Reshaping a minibinder against a bacterial MoaD/ThiS family protein

The surface this binder covers is a stretch of exposed beta strands and neighbouring loops on a bacterial MoaD/ThiS family protein. It is rich in aromatic side chains, with polar residues along its rim.

The target sequence: MQVKVRFYGFVQDVVGPTPQSVELPDGGTLRNLFELLAERLGERLRERLFNRAGELETNVRIFIGDSQASSLEESLGEGERNPAEVKVFVLLATAGG

The starting design, a 91-residue minibinder: SSPKMTLKETMQQLAAAAMRLVIKEHEGNLTLKIAAESLKEKFVEKYNLYVKPVKGKKGKLDVAIYGDKKYKDKLHQQNLKELIEKVKANQ

Co-folded model of the target and the binder:
């Protein structure tokens, strides 16, 4: 399935303004999505989105369509052929974190 | 489990935070005209938000922040002078 990802906020220096498009297997999760994006875009994206334990930074919020995602294990293709656009907000730069 | 923010509330929080950082970066040395023009470029490049100067109440200079490049989804409007004064007061 083809997933569109749009980034907002303190991450544009890593990803730029253009939405990303990622091919995921059916039943793929947000974690799968961001692991692929980090491979494509590099360590700076990983450092901006995740802490050293591999968990999402507290200043990062993810929406699947209009609904804020509850966890990285949330599936993007729960019986849908065309998943909603994923929006990623980085509200503040992670400093000291 | 927890109350979640709406997408619009999240974009509005980003717009407000971005505005405060731009004002702090200039250390309160902004003129109203320069601030409005500088915010426009920085918001697109740094935050994926769209900002333009607008006329506020009584013809005063405001900035408006949008979620789209066609300026259809207004997220925030703030009097620029008041915002600069708030940033200075928090330093």
């Amino acid at each position: 399935m083809q997933v569109k990802v749009r980034f907002y906020g303190f991450v544009q220096d890593v990803v730029g303004p253009t939405p990303q498009s990622v091919e995921l297997p059916d039943g793929g999760t947000l974690r799968n999505l961001f692991e692929l994006l980090a491979e494509r875009l590099g360590e700076r994206l990983r450092e901006r989105l995740f802490n050293r334990a591999g968990e999402l930074e507290t200043n990062v919020r993810i929406f699947i369509g209009d609904s804020q995602a509850s966890s990285l294990e949330e599936s993007l293709g729960e019986g849908e052929r065309n998943p909603a656009e994923v929006k990623v907000f980085v509200l503040l730069a992670t400093a000291g974190g | 489990s927890s109350p979640k923010m709406t997408l619009k509330e999240t974009m509005q929080q980003l717009a407000a935070a971005a505005m405060r950082l731009v004002i702090k970066e200039h250390e309160g040395n902004l003129t109203l005209k320069i601030a409005a023009e500088s915010l426009k470029e920085k918001f697109v490049e740094k935050y994926n938000l769209y900002v333009k100067p607008v006329k506020g109440k009584k013809g005063k200079l405001d900035v408006a922040i949008y979620g789209d490049k066609k300026y259809k989804d207004k997220l925030h409007q703030q009097n620029l002078k008041e915002l600069i004064e708030k940033v200075k007061a928090n330093q």

All structures and outcomes here are predictions and may not reflect real binding.

At the start, the binder's first helix lays Leu7, Thr10, Met11 and Leu14 across the target's Tyr8, Phe63 and Phe89. The loop before that helix meets the target's Gln68, while binder Tyr47 and Asn48 sit against the region from target Phe7 to Phe10. Each trial is compared with the baseline, the best design so far.

Leu7→Gly/Lys46→Met/Tyr47→Ile appears detrimental to predicted binding. In the baseline, Leu7 rests on the target's Phe63, Lys87 and Phe89. In the second helix, Lys46 only grazes the target, while Tyr47 lies against target Gly9 and Phe10 and shares a backbone hydrogen bond with Gly9. The variant has no reliable pose. Losing the leucine or the tyrosine ring could each matter, but their effects cannot be separated here.

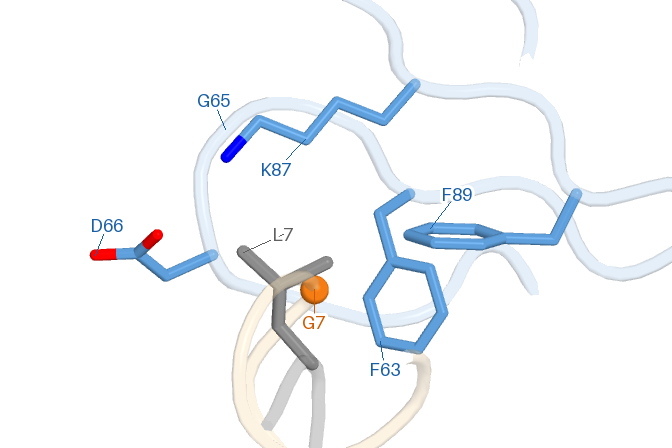
Leu7→Gly near target Phe63, Lys87 and Phe89, with the old side chain in gray, the new one in orange and target residues in blue. These views use one predicted model apiece and draw its polar contacts as dashes; the text counts only contacts that most of the models share.

With Lys4→Arg/Glu27→Arg/Lys33→Pro in place, the binder is predicted to outbind the baseline. Lys4, in the opening loop, hydrogen bonds to the backbone of target Gln68, whereas arginine only brushes Gln68 and Ser70. Positions 27, in a loop, and 33, in the second helix, have no lasting target contact before or after. The contacts do not explain the gain, and all three mutations are carried forward.

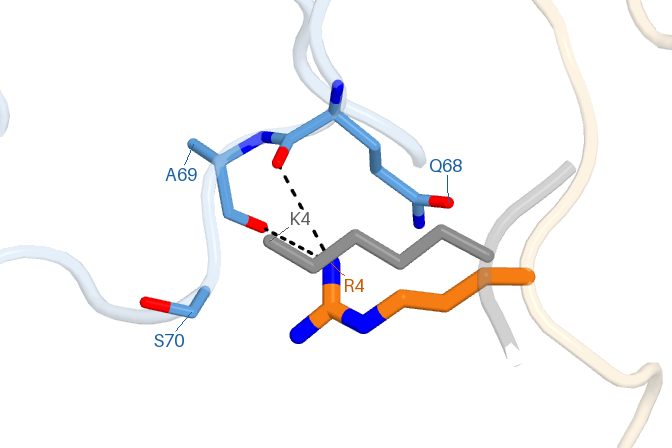
Lys4→Arg beside target Gln68, Ala69 and Ser70.

Leu21→Glu comes out as affinity-neutral in the prediction. This first-helix leucine touches the target's Phe10 and Leu92, and glutamate keeps only Phe10. That a charged residue serves about as well suggests the leucine's hydrophobic contact adds little. The baseline stays.

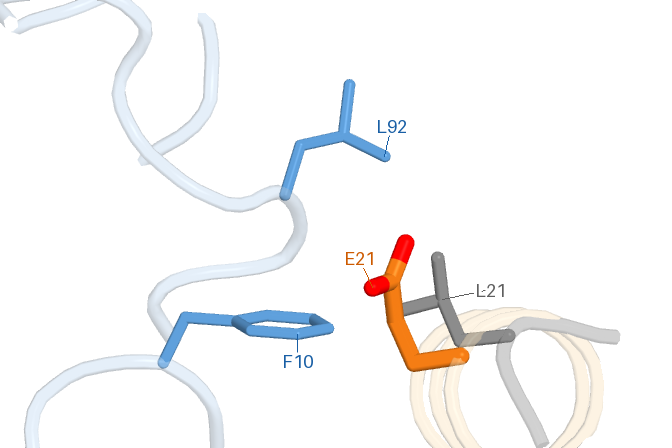
Leu21→Glu near target Phe10 and Leu92.

Asn48→Pro is predicted to harm binding. The asparagine, in the loop after the second helix, hydrogen bonds to the backbone of target Phe7 and leans on Tyr8. With proline, no convincing pose emerges. Proline cannot donate a hydrogen bond and also restricts the backbone, and either could account for the loss.

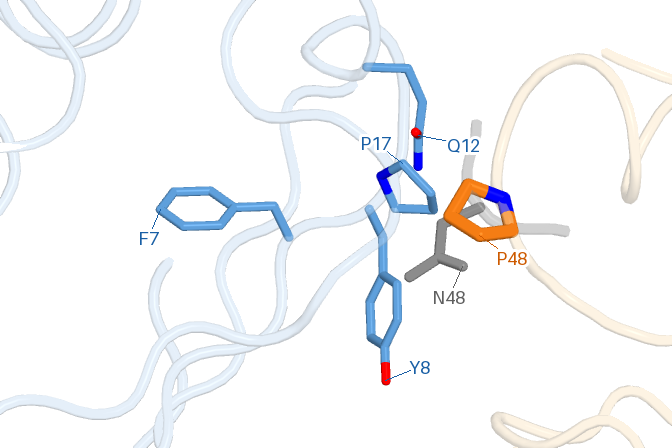
Asn48→Pro near target Phe7, Tyr8 and Gln12.

With Leu7→Glu, the binder is expected to fall far short of the baseline. Leucine's contacts with target Phe63, Lys87 and Phe89 give way to an uncertain pose. Although Lys87 offers a positive charge, the likely problem is the cost of burying a carboxylate against two aromatic rings.

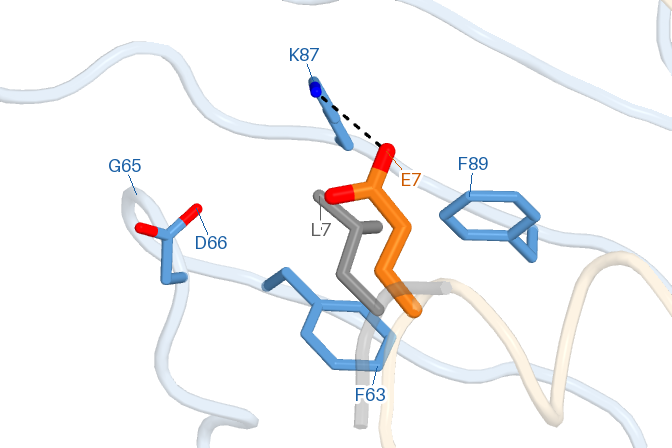
Leu7→Glu among target Phe63, Lys87 and Phe89.

Thr10→Gly ranks as strongly affinity-reducing in the model. Thr10 sits one helical turn beyond Leu7, against the target's Phe63 and Phe89, and the glycine variant cannot be placed with confidence. Glycine removes the side chain and favors helix poorly, so both the packing and the helix may suffer.

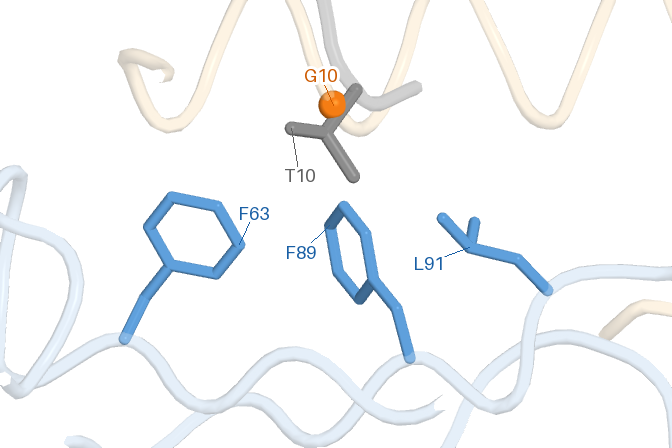
Thr10→Gly facing target Phe63, Phe89 and Leu91.

Glu45→Lys/Tyr47→Ser/Asn48→Ile appears highly detrimental to predicted binding. Glu45, in the second helix, merely skims target Gln12, but Tyr47 and Asn48 hold the target's Phe7 to Phe10 segment through packing and hydrogen bonds. The variant has no dependable pose. Removing the ring and the amide together plausibly loosens this side of the interface, though no one mutation can be blamed.

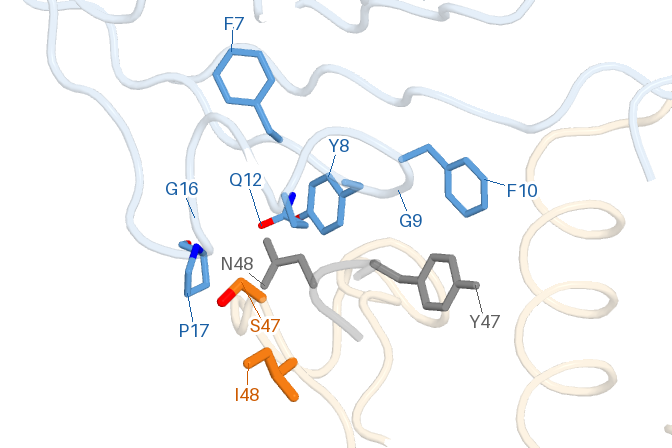
Tyr47→Ser/Asn48→Ile laid onto the earlier design's pose, near target Phe7, Tyr8, Gly9 and Phe10.

With Leu14→Thr/Leu21→Phe/Tyr47→Asp in place, the binder is predicted to roughly match the baseline. Position 14 goes from packing on target Tyr8, Gly9 and Leu91 to just grazing Leu91. Phe21 reaches target Gly96 instead of Phe10 and Leu92, and Asp47 keeps only faint contact around Gly9 and Phe10. The pose shifts: binder Leu7 gains a backbone hydrogen bond with target Asp66, and binder Asp73 and Leu75 replace Met11 and Asn48 on target Tyr8. The new contacts may offset the lost ones, so Tyr47 seems dispensable in this arrangement. None of these mutations is kept.

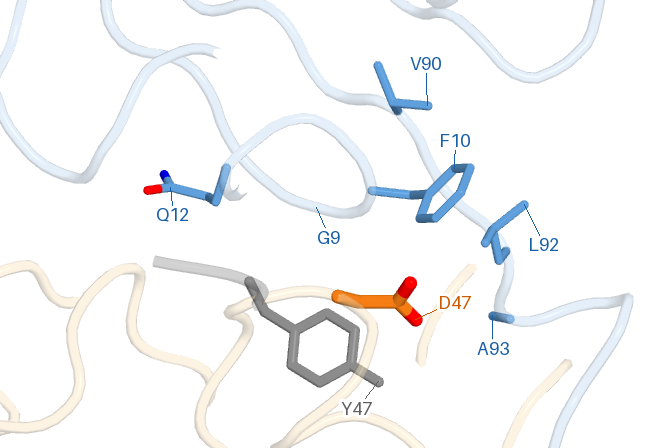
Tyr47→Asp near target Gly9, Phe10, Leu92 and Ala93.

Leu21→Ala is affinity-enhancing by prediction. Alanine keeps the contact with target Phe10 and gives up Leu92, while the backbone of binder Met5 picks up a hydrogen bond to target Gln68. Glutamate also lost Leu92 without improving matters, so that loss alone is not the explanation. A small, helix-favoring residue may let the helix settle better. Ala21 joins the baseline.

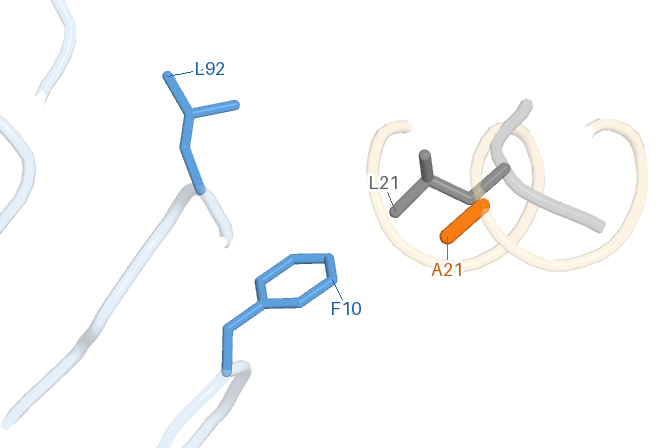
Leu21→Ala near target Phe10 and Leu92.

Leu7→Trp appears beneficial to predicted binding. Leucine touches target Phe63, Lys87 and Phe89, whereas tryptophan spans Tyr8, Phe63, Asp66 and Lys87 and makes a backbone hydrogen bond with Asp66. The pose shifts with it. Binder Arg4 forms a salt bridge with target Glu74, and Met5 now bonds to target Gln68 backbone to backbone. Binder Met11 and Leu14 leave target Tyr8, with Leu14 moving onto Phe89. The broad indole ring probably suits this aromatic surface and seats the binder where its opening loop can pair with the target. Trp7 is carried forward.

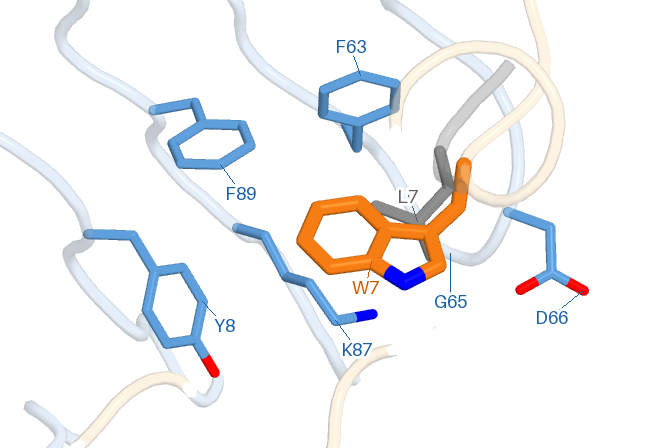
Leu7→Trp among target Tyr8, Phe63, Asp66, Lys87 and Phe89.

With Met11→Phe, the binder is expected to underperform the baseline. Both side chains reach from the first helix to target Phe89, but binder Tyr47 loses its contact with target Leu91. A rigid ring may fit here less easily than flexible methionine, even with an aromatic partner.

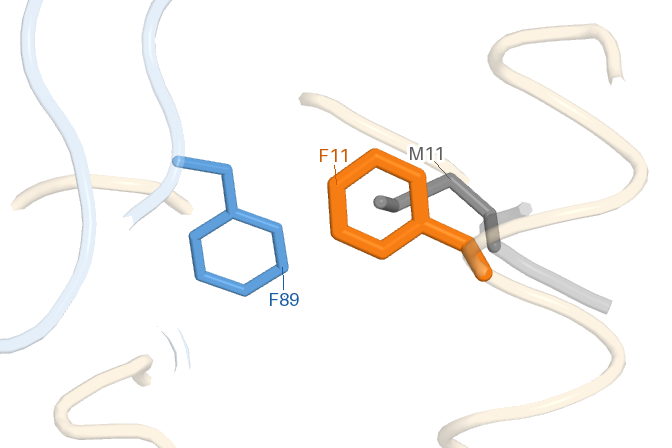
Met11→Phe against target Phe89.

Asn79→Ser is classed as neutral for predicted affinity and is not kept. Neither residue at this binder strand position makes steady contact with the target. The contact between binder Tyr47 and target Leu91 disappears here too, which suggests that its loss alone does not explain the Met11→Phe result.

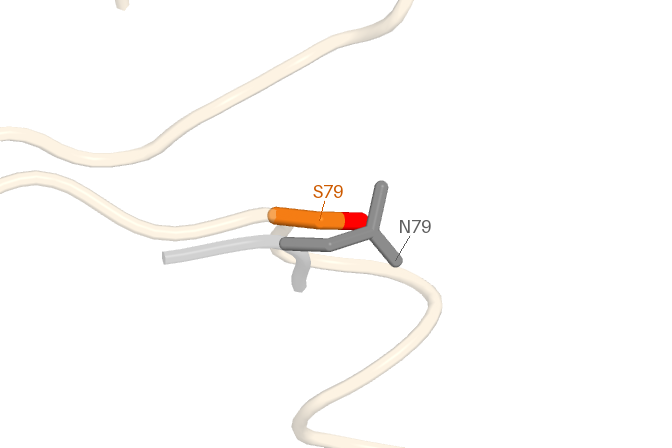
Asn79→Ser, with no target residue close enough to be drawn.

Thr6→Phe is predicted to be very damaging to binding. Thr6 only brushes the target's Phe63 and Asp66, yet the variant has no reliable pose. Threonine just before a helix often caps it by hydrogen bonding to the exposed backbone. Phenylalanine cannot do that, and its bulk may also crowd the loop.

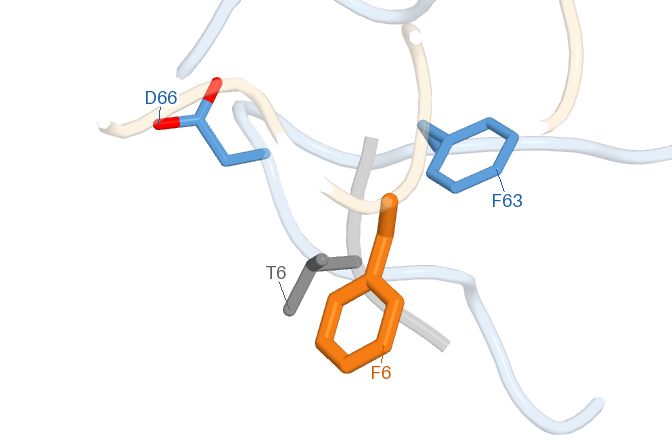
Thr6→Phe near target Phe63 and Asp66.

With Trp7→Leu/Ala35→Gly/Lys40→Arg in place, the binder is predicted to trail the baseline by a wide margin. Leucine returns to target Phe63, Lys87 and Phe89, giving up Tyr8 and Asp66. The pose shifts, binder Met11 and Leu14 move back onto target Tyr8, and both the Arg4 salt bridge and the Met5 backbone pairing are lost. This largely reverses Leu7→Trp, pointing to position 7. Positions 35 and 40 have no steady target contact, but could contribute through the stability of the second helix.

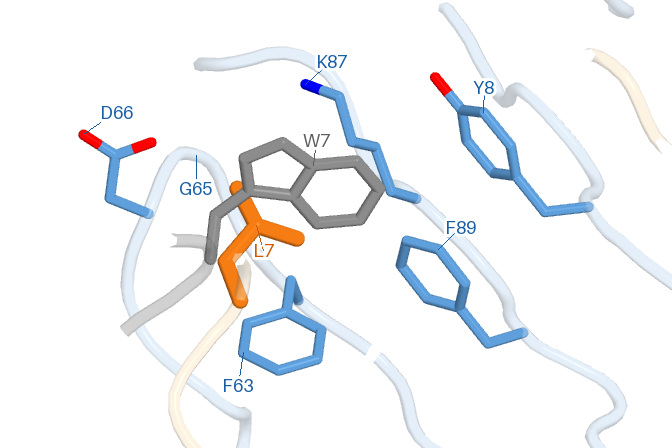
Trp7→Leu among target Tyr8, Phe63, Asp66, Lys87 and Phe89.

Leu75→Met falls among the strongly affinity-reducing predictions. Both residues pack from a binder strand onto target Tyr8, and the variant even adds a hydrogen bond from the backbone of binder Gly67 to target Gln12. The contacts do not account for the drop, though branched leucine may fit the ring or support the fold better.

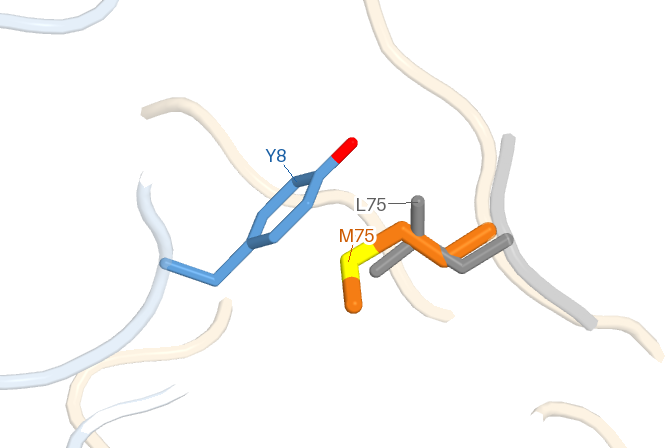
Leu75→Met against target Tyr8.

Thr10→Pro appears severely detrimental to predicted binding. Threonine now rests on target Phe63 alone, and proline adds Phe89 and Leu91. But the pose shifts, breaking the links from binder Arg4 to target Ser70 and Glu74, along with the backbone bond from Met5 to Gln68. Like glycine, proline is poorly suited to the body of a helix, so local shape may matter more here than extra contact.

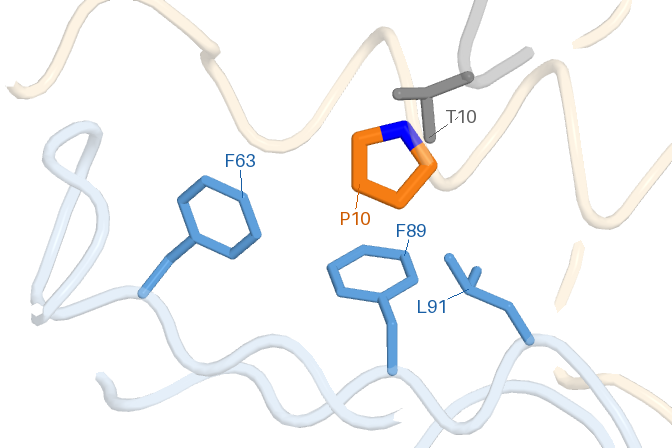
Thr10→Pro near target Phe63, Phe89 and Leu91, with the old binder laid onto the new pose.

With Met5→Ala, the binder is expected to match the baseline, which stays unchanged. Alanine keeps the loop's hydrogen bond with target Gln68. That bond joins two backbones, which probably explains why the long side chain is unnecessary.

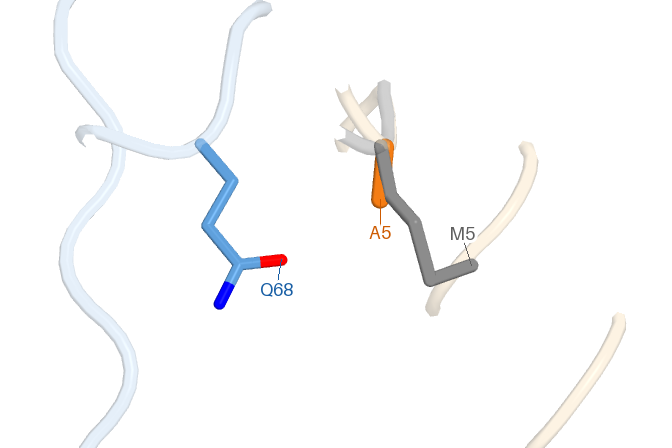
Met5→Ala beside target Gln68.

Trp7→Val is strongly affinity-reducing in the model. Valine touches target Phe63 and Asp66, but loses Tyr8, Lys87 and the backbone bond to Asp66. The pose shifts, binder Met11 and Leu14 return to target Tyr8, and the Arg4 salt bridge and Met5 pairing disappear. As with leucine, a smaller hydrophobic residue seems unable to hold the arrangement that tryptophan supports.

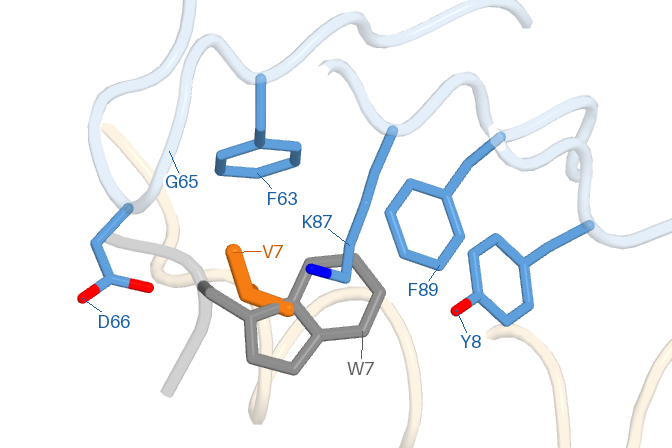
Trp7→Val among target Tyr8, Phe63, Asp66 and Lys87.

The best design overall carries Lys4→Arg/Leu7→Trp/Leu21→Ala/Glu27→Arg/Lys33→Pro. It is predicted to bind far better than the start, with a confidently modelled interface.

Its sequence: SSPRMTWKETMQQLAAAAMRAVIKEHRGNLTLPIAAESLKEKFVEKYNLYVKPVKGKKGKLDVAIYGDKKYKDKLHQQNLKELIEKVKANQ

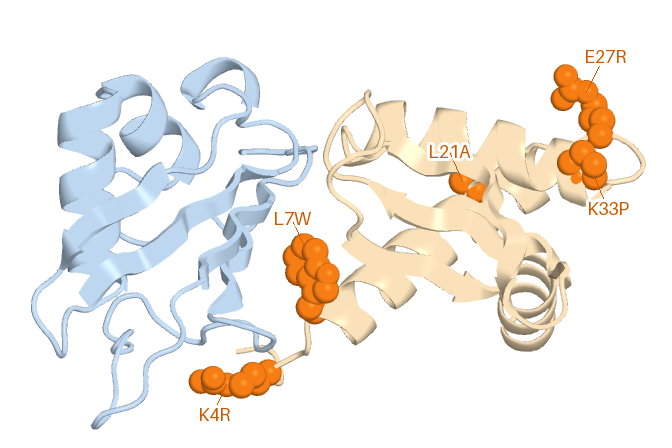
The whole final complex, with the target in pale blue, the binder in pale orange and side chains that differ from the start as orange spheres.

Against this target, the predictions favor a helix that covers the aromatic patch. Binder position 7 does best with tryptophan, spanning target Tyr8, Phe63, Asp66 and Lys87. Thr10 rests on target Phe63, flexible Met11 and hydrophobic Leu14 cover Phe89, and position 21 does best with a small alanine. Target Tyr8 is also met by binder Leu75 and Asp73, and the aspartate forms a salt bridge with target Arg6.

At the rim, the predictions favor polar pairing: binder Arg4 with target Ser70 and Glu74, the backbone of position 5 with Gln68, and Asn48 with the backbone of Gly9. They disfavor a smaller or acidic residue at position 7, glycine or proline at 10, phenylalanine at 6 or 11, proline at 48 and methionine at 75.